# Designing a minibinder for an SH3 domain-containing protein

The target is an SH3 domain-containing protein from Thermodesulfobacteriota.

Target sequence: MNKTAPFKILRTCLLATPLIFSLAGSVNAKSIGKDQVNIREQPNTNSPVLFIAPLGYPIKIVKESNGWVYFKDWQNNNGWVHKPLISNIDTAVIIVEKANIRSTSNTSGSVVANAEFGEIYTIQARAKNWVKLGYYESGATVGWIRTDLIFGH

Starting binder sequence: MKKLEAEIEIELGGYTVIGYAEYIDGKVYLLDYYDKDHPDIPLPKFYQEAAEEKLERVFKEVFEALE

Here is the predicted structure of the unmutated complex.
Amino acid sequence: MNKTAPFKILRTCLLATPLIFSLAGSVNAKSIGKDQVNIREQPNTNSPVLFIAPLGYPIKIVKESNGWVYFKDWQNNNGWVHKPLISNIDTAVIIVEKANIRSTSNTSGSVVANAEFGEIYTIQARAKNWVKLGYYESGATVGWIRTDLIFGH
Amino acid sequence: MKKLEAEIEIELGGYTVIGYAEYIDGKVYLLDYYDKDHPDIPLPKFYQEAAEEKLERVFKEVFEALE
């Protein structure tokens, strides 16, 4: 079976290909850019998988080697990931059981959504003790959340 | 006091988690949990702690409704 689609893969077959190259140049990657990504003990595809990262998993890059990136997460879990699987999109993970998301970057803003522990959002803007969250898939704005309720800011 | 057993599925961040538990004398005993899509790969530590907490709460609600 031929896995290649009739279109040049710009959005779906970015497994290890130059579609990552078309991002805005040489930016530091800040999140896992695909769902179900293997995080490995060593920088090669034969190495044991330590865990599977979901789309948007926040990372801090420590070092790079031969097309692989070594990173740490907010819990100091470390591992290697294939560099094309990383995105320059900033993300946040909710670290409290339930969080209010507000229309403005202050507590006077109305609650426009709720978020649950472990949910991941994009960071669209920052204001002192607040960040503006977006949905990864659509890019639509969700609202503002306090920075003490998240990791990745 | 009778013994109940259950299996449940929850969503946790980007994971779908399956849990198994027993209910004995009003107490939940979480026996196992795993990522449904990759059962042999452990969840990262943050999500392990969160999974255990959420599963215990959900199982308690389920078992109390059956009691």

All structures and binding changes here are computed predictions, not laboratory measurements.

## Design 1

Q: The starting binder has no reliably modelled position on the target, so its contacts are unknown. Do its substitutions Gly14→Ile, in a loop, and Lys45→Thr, in the helix, impair binding?

A: Yes, predicted binding is impaired, and the starting binder is kept. The variant cannot be placed reliably either. Both new side chains are β-branched, which may restrict the loop or strain the helix, but their effects cannot be separated.

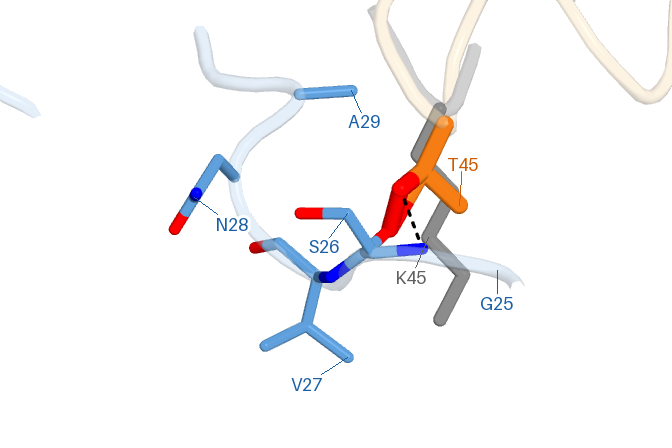
Lys45→Thr near target Gly25 to Ala29, with the designs superimposed, the old side chain gray, the new one orange and target residues blue. Here and below, any dashes link polar atoms that lie close in one sampled model; only those that persist from model to model count as bonds in the text.

## Design 2

Q: Briefly: Tyr15→Asn in the binder's second strand plus Phe46→Asp in its helix, neither with known contacts, and binding?

A: The pair is predicted to impair it and is dropped. Placement remains uncertain. Trading aromatic rings for small polar groups may remove surface useful for folding or binding.

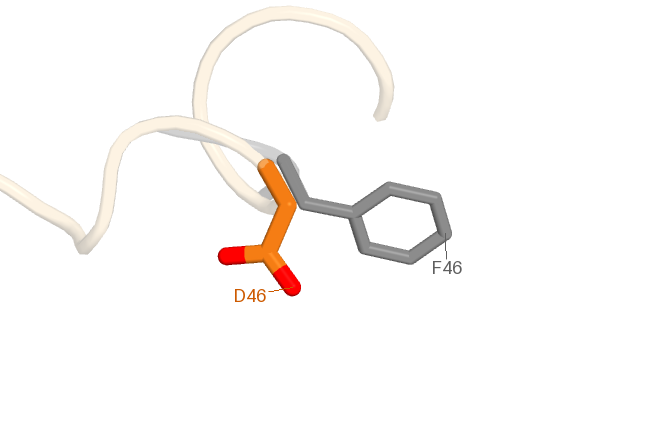
Phe46→Asp in superimposed designs, with no target residue close enough to draw.

## Design 3

Q: Do the binder's Ile41→Ser, in a loop, and Phe46→Leu, in the helix, again at sites without known partners, compromise recognition of the target?

A: Yes, modelled recognition is compromised, so neither is kept. No trustworthy contacts emerge. Both substitutions reduce nonpolar surface, a possible cause of the decline.

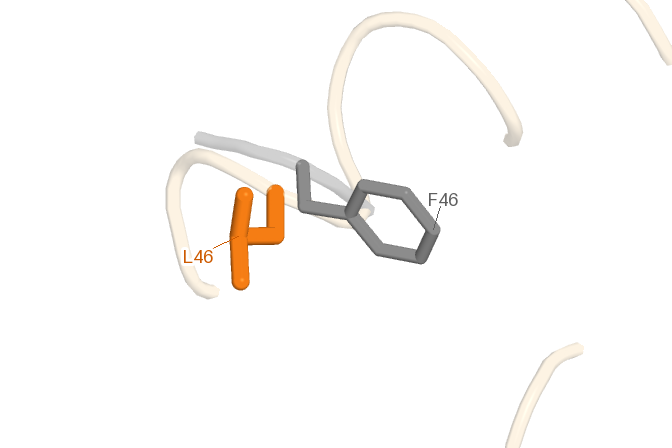
Phe46→Leu in superimposed designs, with no target residue within drawing range.

## Design 4

Q: Binder Pro44 lies in the loop just before the helix and, like Phe46, has no established partner. Does Pro44→Glu with Phe46→Leu impair binding?

A: Yes, binding is expected to suffer, and the pair is discarded. The complex is still too uncertain to explain why. Every variant lacking Phe46 has fared worse, hinting that its ring matters, although each carries another substitution too.

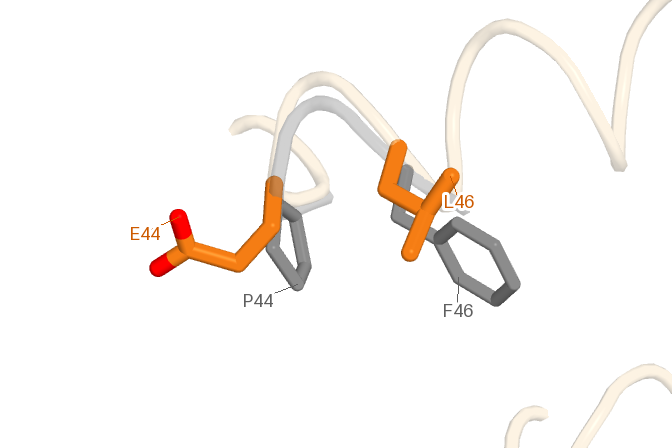
Pro44→Glu and Phe46→Leu in superimposed designs, with no target residue near enough to show.

## Design 5

Q: Briefly: Ala50→Lys, at a binder helix position with no known contacts, and binding?

A: Essentially no predicted effect, and the starting binder remains the best design so far. With neither version placed confidently, this says little about whether lysine would fit a well-formed interface.

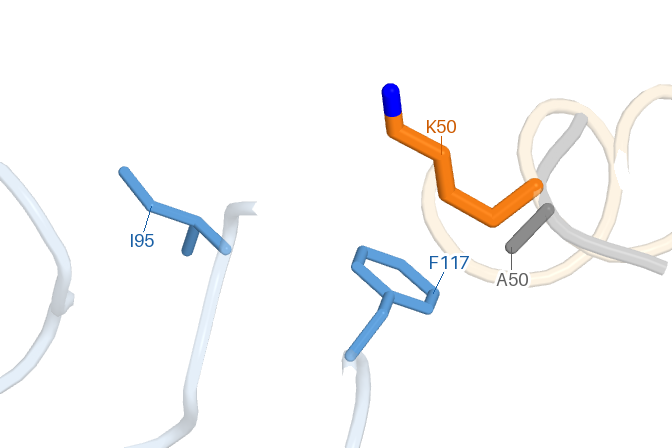
Ala50→Lys with target Ile95 and Phe117.

## Design 6

Q: Does Ile41→Met alone, in a binder loop whose partners are undetermined, compromise recognition of the target?

A: Yes, recognition is predicted to be compromised, so isoleucine stays. There are no dependable contacts to interpret. Methionine is also hydrophobic, so isoleucine's branched, less flexible shape may be what counts.

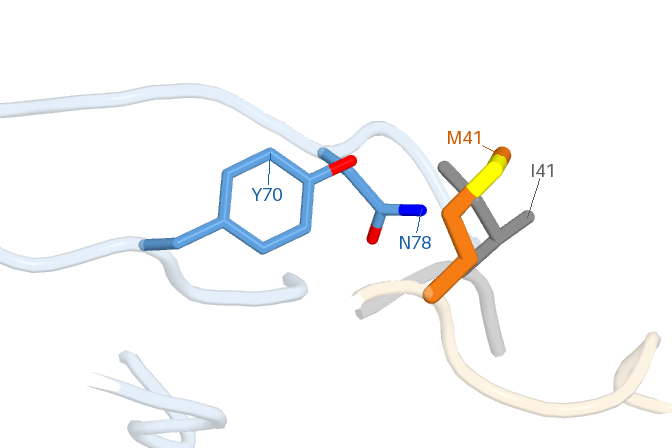
Ile41→Met in superimposed designs, with target Tyr70 and Asn78.

## Design 7

Q: Does His38→Asn, at another binder loop position without assigned contacts, impair binding?

A: Yes, computed binding is impaired, and the substitution is set aside. Asparagine can form some of the same hydrogen bonds as histidine, but the unsettled complex offers no explanation for the difference.

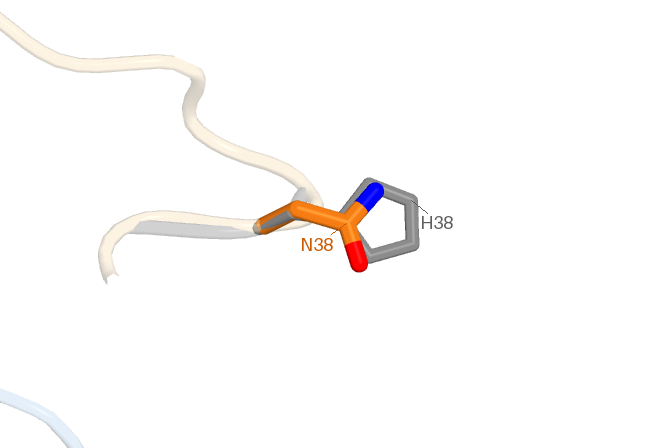
His38→Asn in superimposed designs, with no target residue close enough to appear.

## Design 8

Q: Briefly: Asp37→Asn plus Pro44→Phe, both at binder loop sites with no established contacts, and binding?

A: The pair is predicted to improve it, making this the best design so far. The binder now takes a defined position. Its Phe44 nestles against target Ile39, Phe51, Pro54 and Tyr57, while its Asn37 only grazes target Gln36. A large ring covering this hydrophobic, partly aromatic patch is a plausible anchor, though the removal of aspartate's charge may contribute as well.

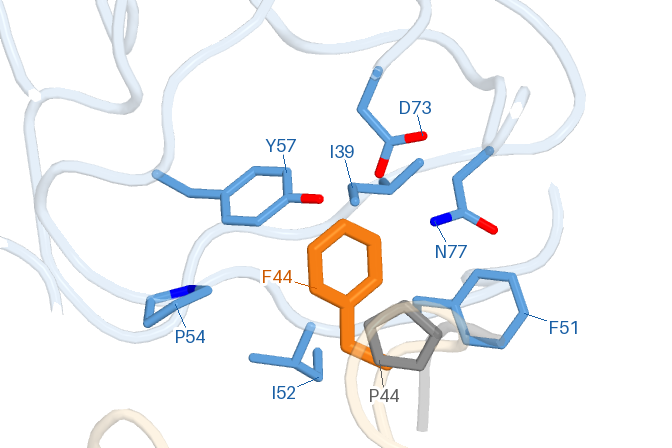
Pro44→Phe with target residues including Ile39, Phe51, Pro54 and Tyr57.

## Design 9

Q: Binder Ile41 rests on target Val49, Phe51 and Ile52. In the binder's helix, Lys45 lies against target Phe51 and Asn77, Lys54 brushes target Glu116, and Arg57 forms a salt bridge with target Glu97. Do Ile41→Val, Lys45→Tyr, Lys54→Ala and Arg57→Lys together compromise recognition?

A: Yes, modelled recognition is severely compromised, and Design 8 stands. The binder loses its defined position. Valine may underfill the hydrophobic site, tyrosine may crowd its neighbors, and the other substitutions may weaken attraction to the target's glutamates. No single one can be blamed.

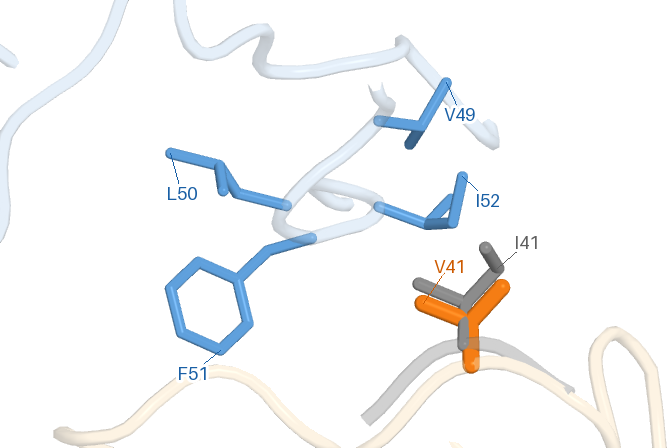
Ile41→Val in superimposed designs, with target Val49, Leu50, Phe51 and Ile52.

## Design 10

Q: Binder Pro42 leans on target Phe51, which the helix residue Gln48 just reaches. Binder Phe44 covers its hydrophobic patch, and Arg57 pairs with target Glu97. Do Pro42→Phe, Phe44→Ala, Gln48→Arg and Arg57→Gln impair binding?

A: Yes, predicted binding falls sharply, and all are rejected. The complex becomes uncertain again. Alanine cannot cover what Phe44 covers, and neutral glutamine cannot form a salt bridge. Both are likely costs, though the other substitutions may add to the damage.

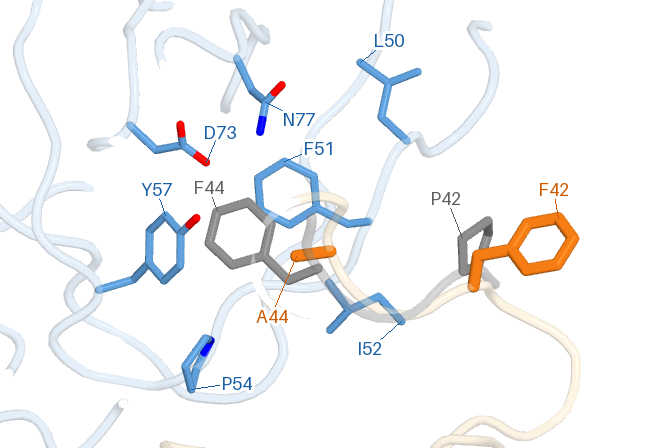
Phe44→Ala and Pro42→Phe with target residues including Phe51, Ile52, Pro54 and Tyr57.

## Design 11

Q: Briefly: Asp32→Lys, at a site in the binder's third strand with no consistent target contact, and binding?

A: No appreciable effect is predicted, and Design 8 is retained. Lysine finds no regular partner either, which probably explains why the charge reversal is tolerated.

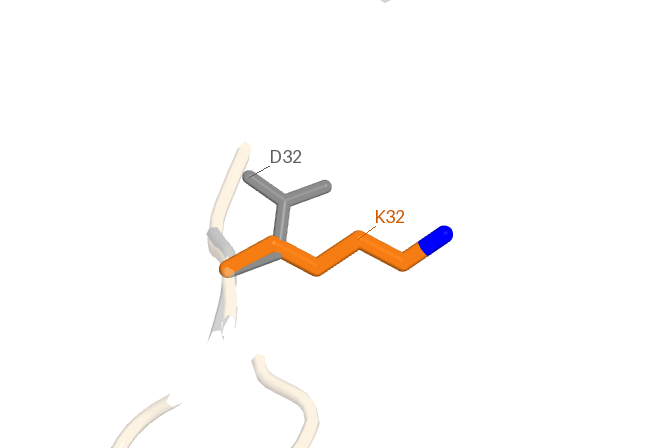
Asp32→Lys in superimposed designs, with no target residue near enough to draw.

## Design 12

Q: Neither Gly14, in a binder loop, nor Glu53, in the helix, touches the target consistently. Do Gly14→Pro and Glu53→Ile compromise recognition?

A: No, computed recognition improves, and this becomes the best design so far. Binder Pro14 meets target Pro54, and binder Ile53 meets target Phe117. Binder Phe46 also trades contact with target Trp74 for Phe151. Both substitutions bring nonpolar side chains to nonpolar partners, and proline may stiffen the loop, so either or both could account for the gain.

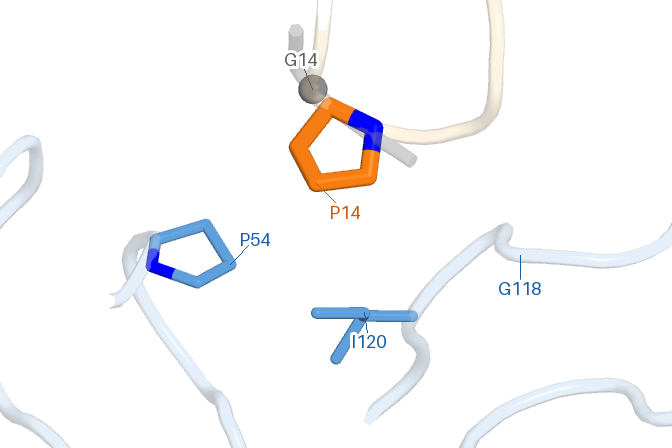
Gly14→Pro with target Pro54, Gly118 and Ile120.

## Design 13

Q: Binder Tyr15 hydrogen-bonds to the backbone of target Ile52 and lies against Pro54. Binder His38 hydrogen-bonds to target Gln36 and touches Ile52. Binder Ile41 sits on target Val49, Phe51 and Ile52, and binder Phe44 on target Phe51, Ala53, Tyr57 and Asn77. Do Tyr15→Leu, His38→Lys, Ile41→Met and Phe44→Leu impair binding?

A: Yes, the predicted impairment is large, so Design 12 stays. The binder shifts on the target. Leu15 and Lys38 still touch target Pro54 and Gln36, respectively, but both hydrogen bonds disappear. Met41 loses target Phe51, while Leu44 keeps the same neighbors without an aromatic ring. Binder Pro42 gains contact with target Leu50 and a backbone hydrogen bond to Ile52, evidently too little to compensate. Ile41→Met is a suspect because it also hurts alone in Design 6, but the causes remain entangled.

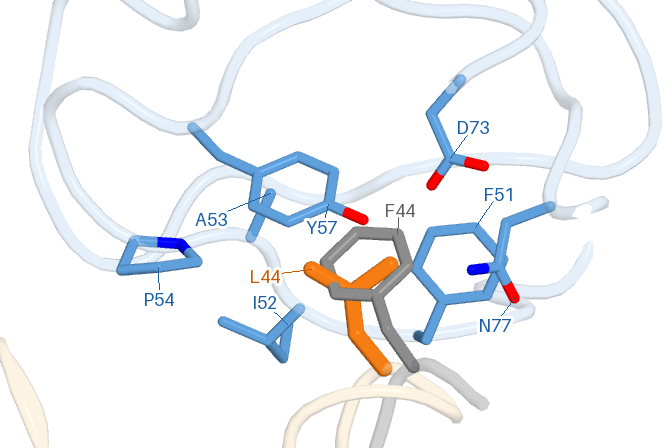
Phe44→Leu with target residues including Phe51, Ala53, Tyr57 and Asn77.

## Design 14

Q: Binder Tyr15 contacts target Pro54 and hydrogen-bonds to the Ile52 backbone. Briefly: Tyr15→Met alone, and binding?

A: It improves predicted binding, giving the best design so far. Met15 keeps the contact with target Pro54 but not the hydrogen bond, and a salt bridge between binder Lys54 and target Glu116 also disappears. Both therefore seem dispensable. The contacts do not explain the gain, though flexible methionine may fit the proline ring more comfortably.

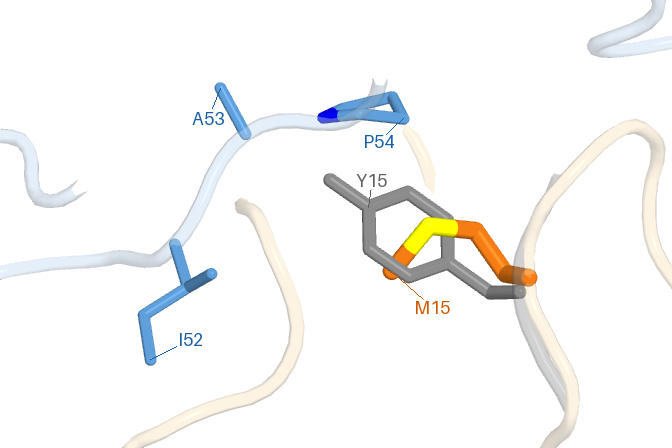
Tyr15→Met with target Ile52, Ala53 and Pro54.

## Design 15

Q: Leu12, in the binder's first strand, skims target Phe117, and binder Asn37 skims target Gln36. Do Leu12→Glu and Asn37→Ser compromise recognition?

A: Yes, modelled recognition is badly compromised, and Design 14 is kept. The binder can no longer be placed with confidence. Such light contacts hardly explain so large a loss. Glutamate might put a charge in nonpolar surroundings, or serine might alter the loop's shape.

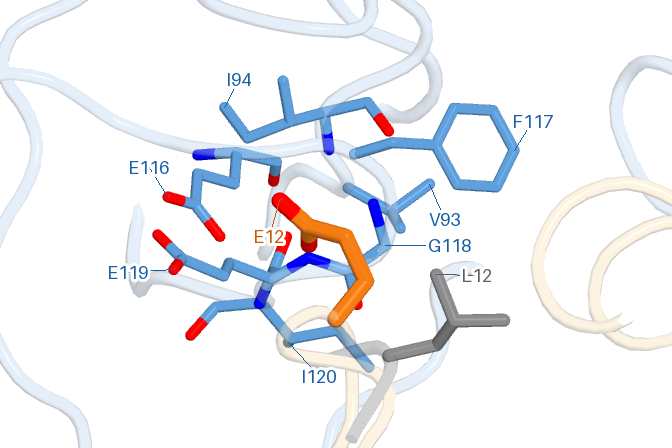
Leu12→Glu in superimposed designs, with target residues including Glu116, Phe117 and Glu119.

## Design 16

Q: Binder Leu43, in the loop before the helix, makes only glancing contact with target Phe51. Does Leu43→Phe impair binding?

A: Yes, binding is expected to weaken greatly, so leucine stays. This substitution alone leaves the binder without a reliable position. Since leucine contributes little direct contact, the bulkier ring may instead disturb the loop that presents Ile41, Pro42 and Phe44.

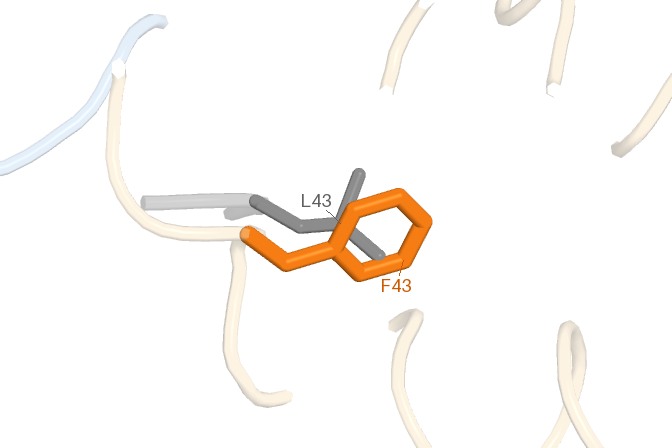
Leu43→Phe, with no target residue close enough to show.

## Design 17

Q: Binder Glu11 and Asp32, in strands, and Glu56, in the helix, have no consistent target partners. Binder His38 hydrogen-bonds to target Gln36 and rests against Gln36 and Ile52. Briefly: Glu11→Gln, Asp32→Lys, His38→Asn and Glu56→Lys, and binding?

A: Together they improve predicted binding, and all are carried forward. Asn38 preserves the hydrogen bond to target Gln36 and the contact with Ile52. The other new residues remain without steady partners, while binder Tyr47 gains contact with target Phe117.

Making the binder less negative may suit the target's Glu97, Glu116 and Glu119, but no substitution can take sole credit. Asp32→Lys alone is neutral in Design 11, and His38→Asn is unfavorable in the starting binder, so context appears to matter.

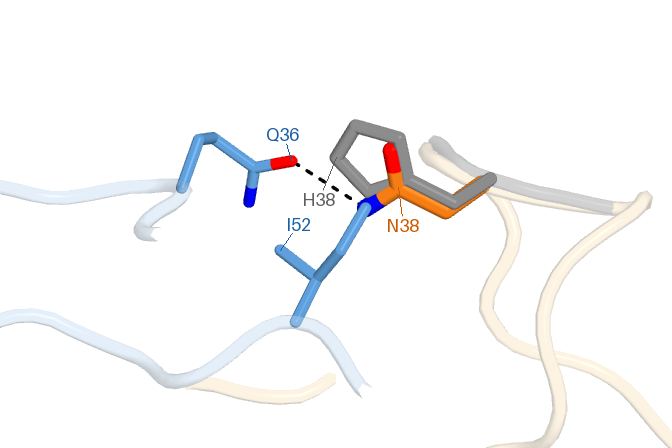
His38→Asn with target Gln36 and Ile52.

## The final design

Design 17 is the best overall, with a confidently modelled interface and far better predicted binding than the starting binder. It combines the substitutions of Designs 8, 12, 14 and 17.

Final binder sequence: MKKLEAEIEIQLGPMTVIGYAEYIDGKVYLLKYYDKNNPDIPLFKFYQEAAEIKLKRVFKEVFEALE

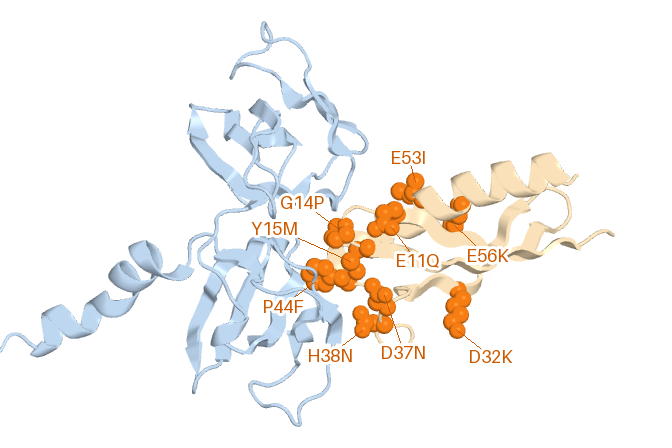
The final complex, with the target pale blue, the binder pale orange and side chains that differ from the start shown as orange spheres.

## What the predictions favor

The predictions favor a binder that covers two largely hydrophobic areas of the target. At the first, binder Phe44 lays its ring against target Ile39, Phe51, Ala53, Pro54 and Tyr57, and branched Ile41 covers target Val49, Phe51 and Ile52. Binder Pro42 and Lys45 also lie against target Phe51. Nonpolar Pro14 and Met15 meet target Pro54, with Pro14 also reaching Ile120.

The second area surrounds target Phe117 and appears to suit aromatic helix residues. Binder Phe46 contacts it along with target Tyr57, Gln75, Val93, Ile95 and Phe151. Binder Tyr47 and the small Ala50 also rest on Phe117, and Tyr47 hydrogen-bonds to the backbone of target Gly118.

Beyond these areas, the models favor a hydrogen-bonding side chain at binder position 38 for target Gln36, and arginine at binder position 57 for target Glu97. Less negative charge away from the interface may also help.

The clearest predicted liabilities are Leu43→Phe and Ile41→Met, each tested alone, the latter in the starting binder. Combined substitutions also suggest avoiding smaller side chains at binder positions 41, 44 and 46, a negative charge at position 12, and replacement of Arg57.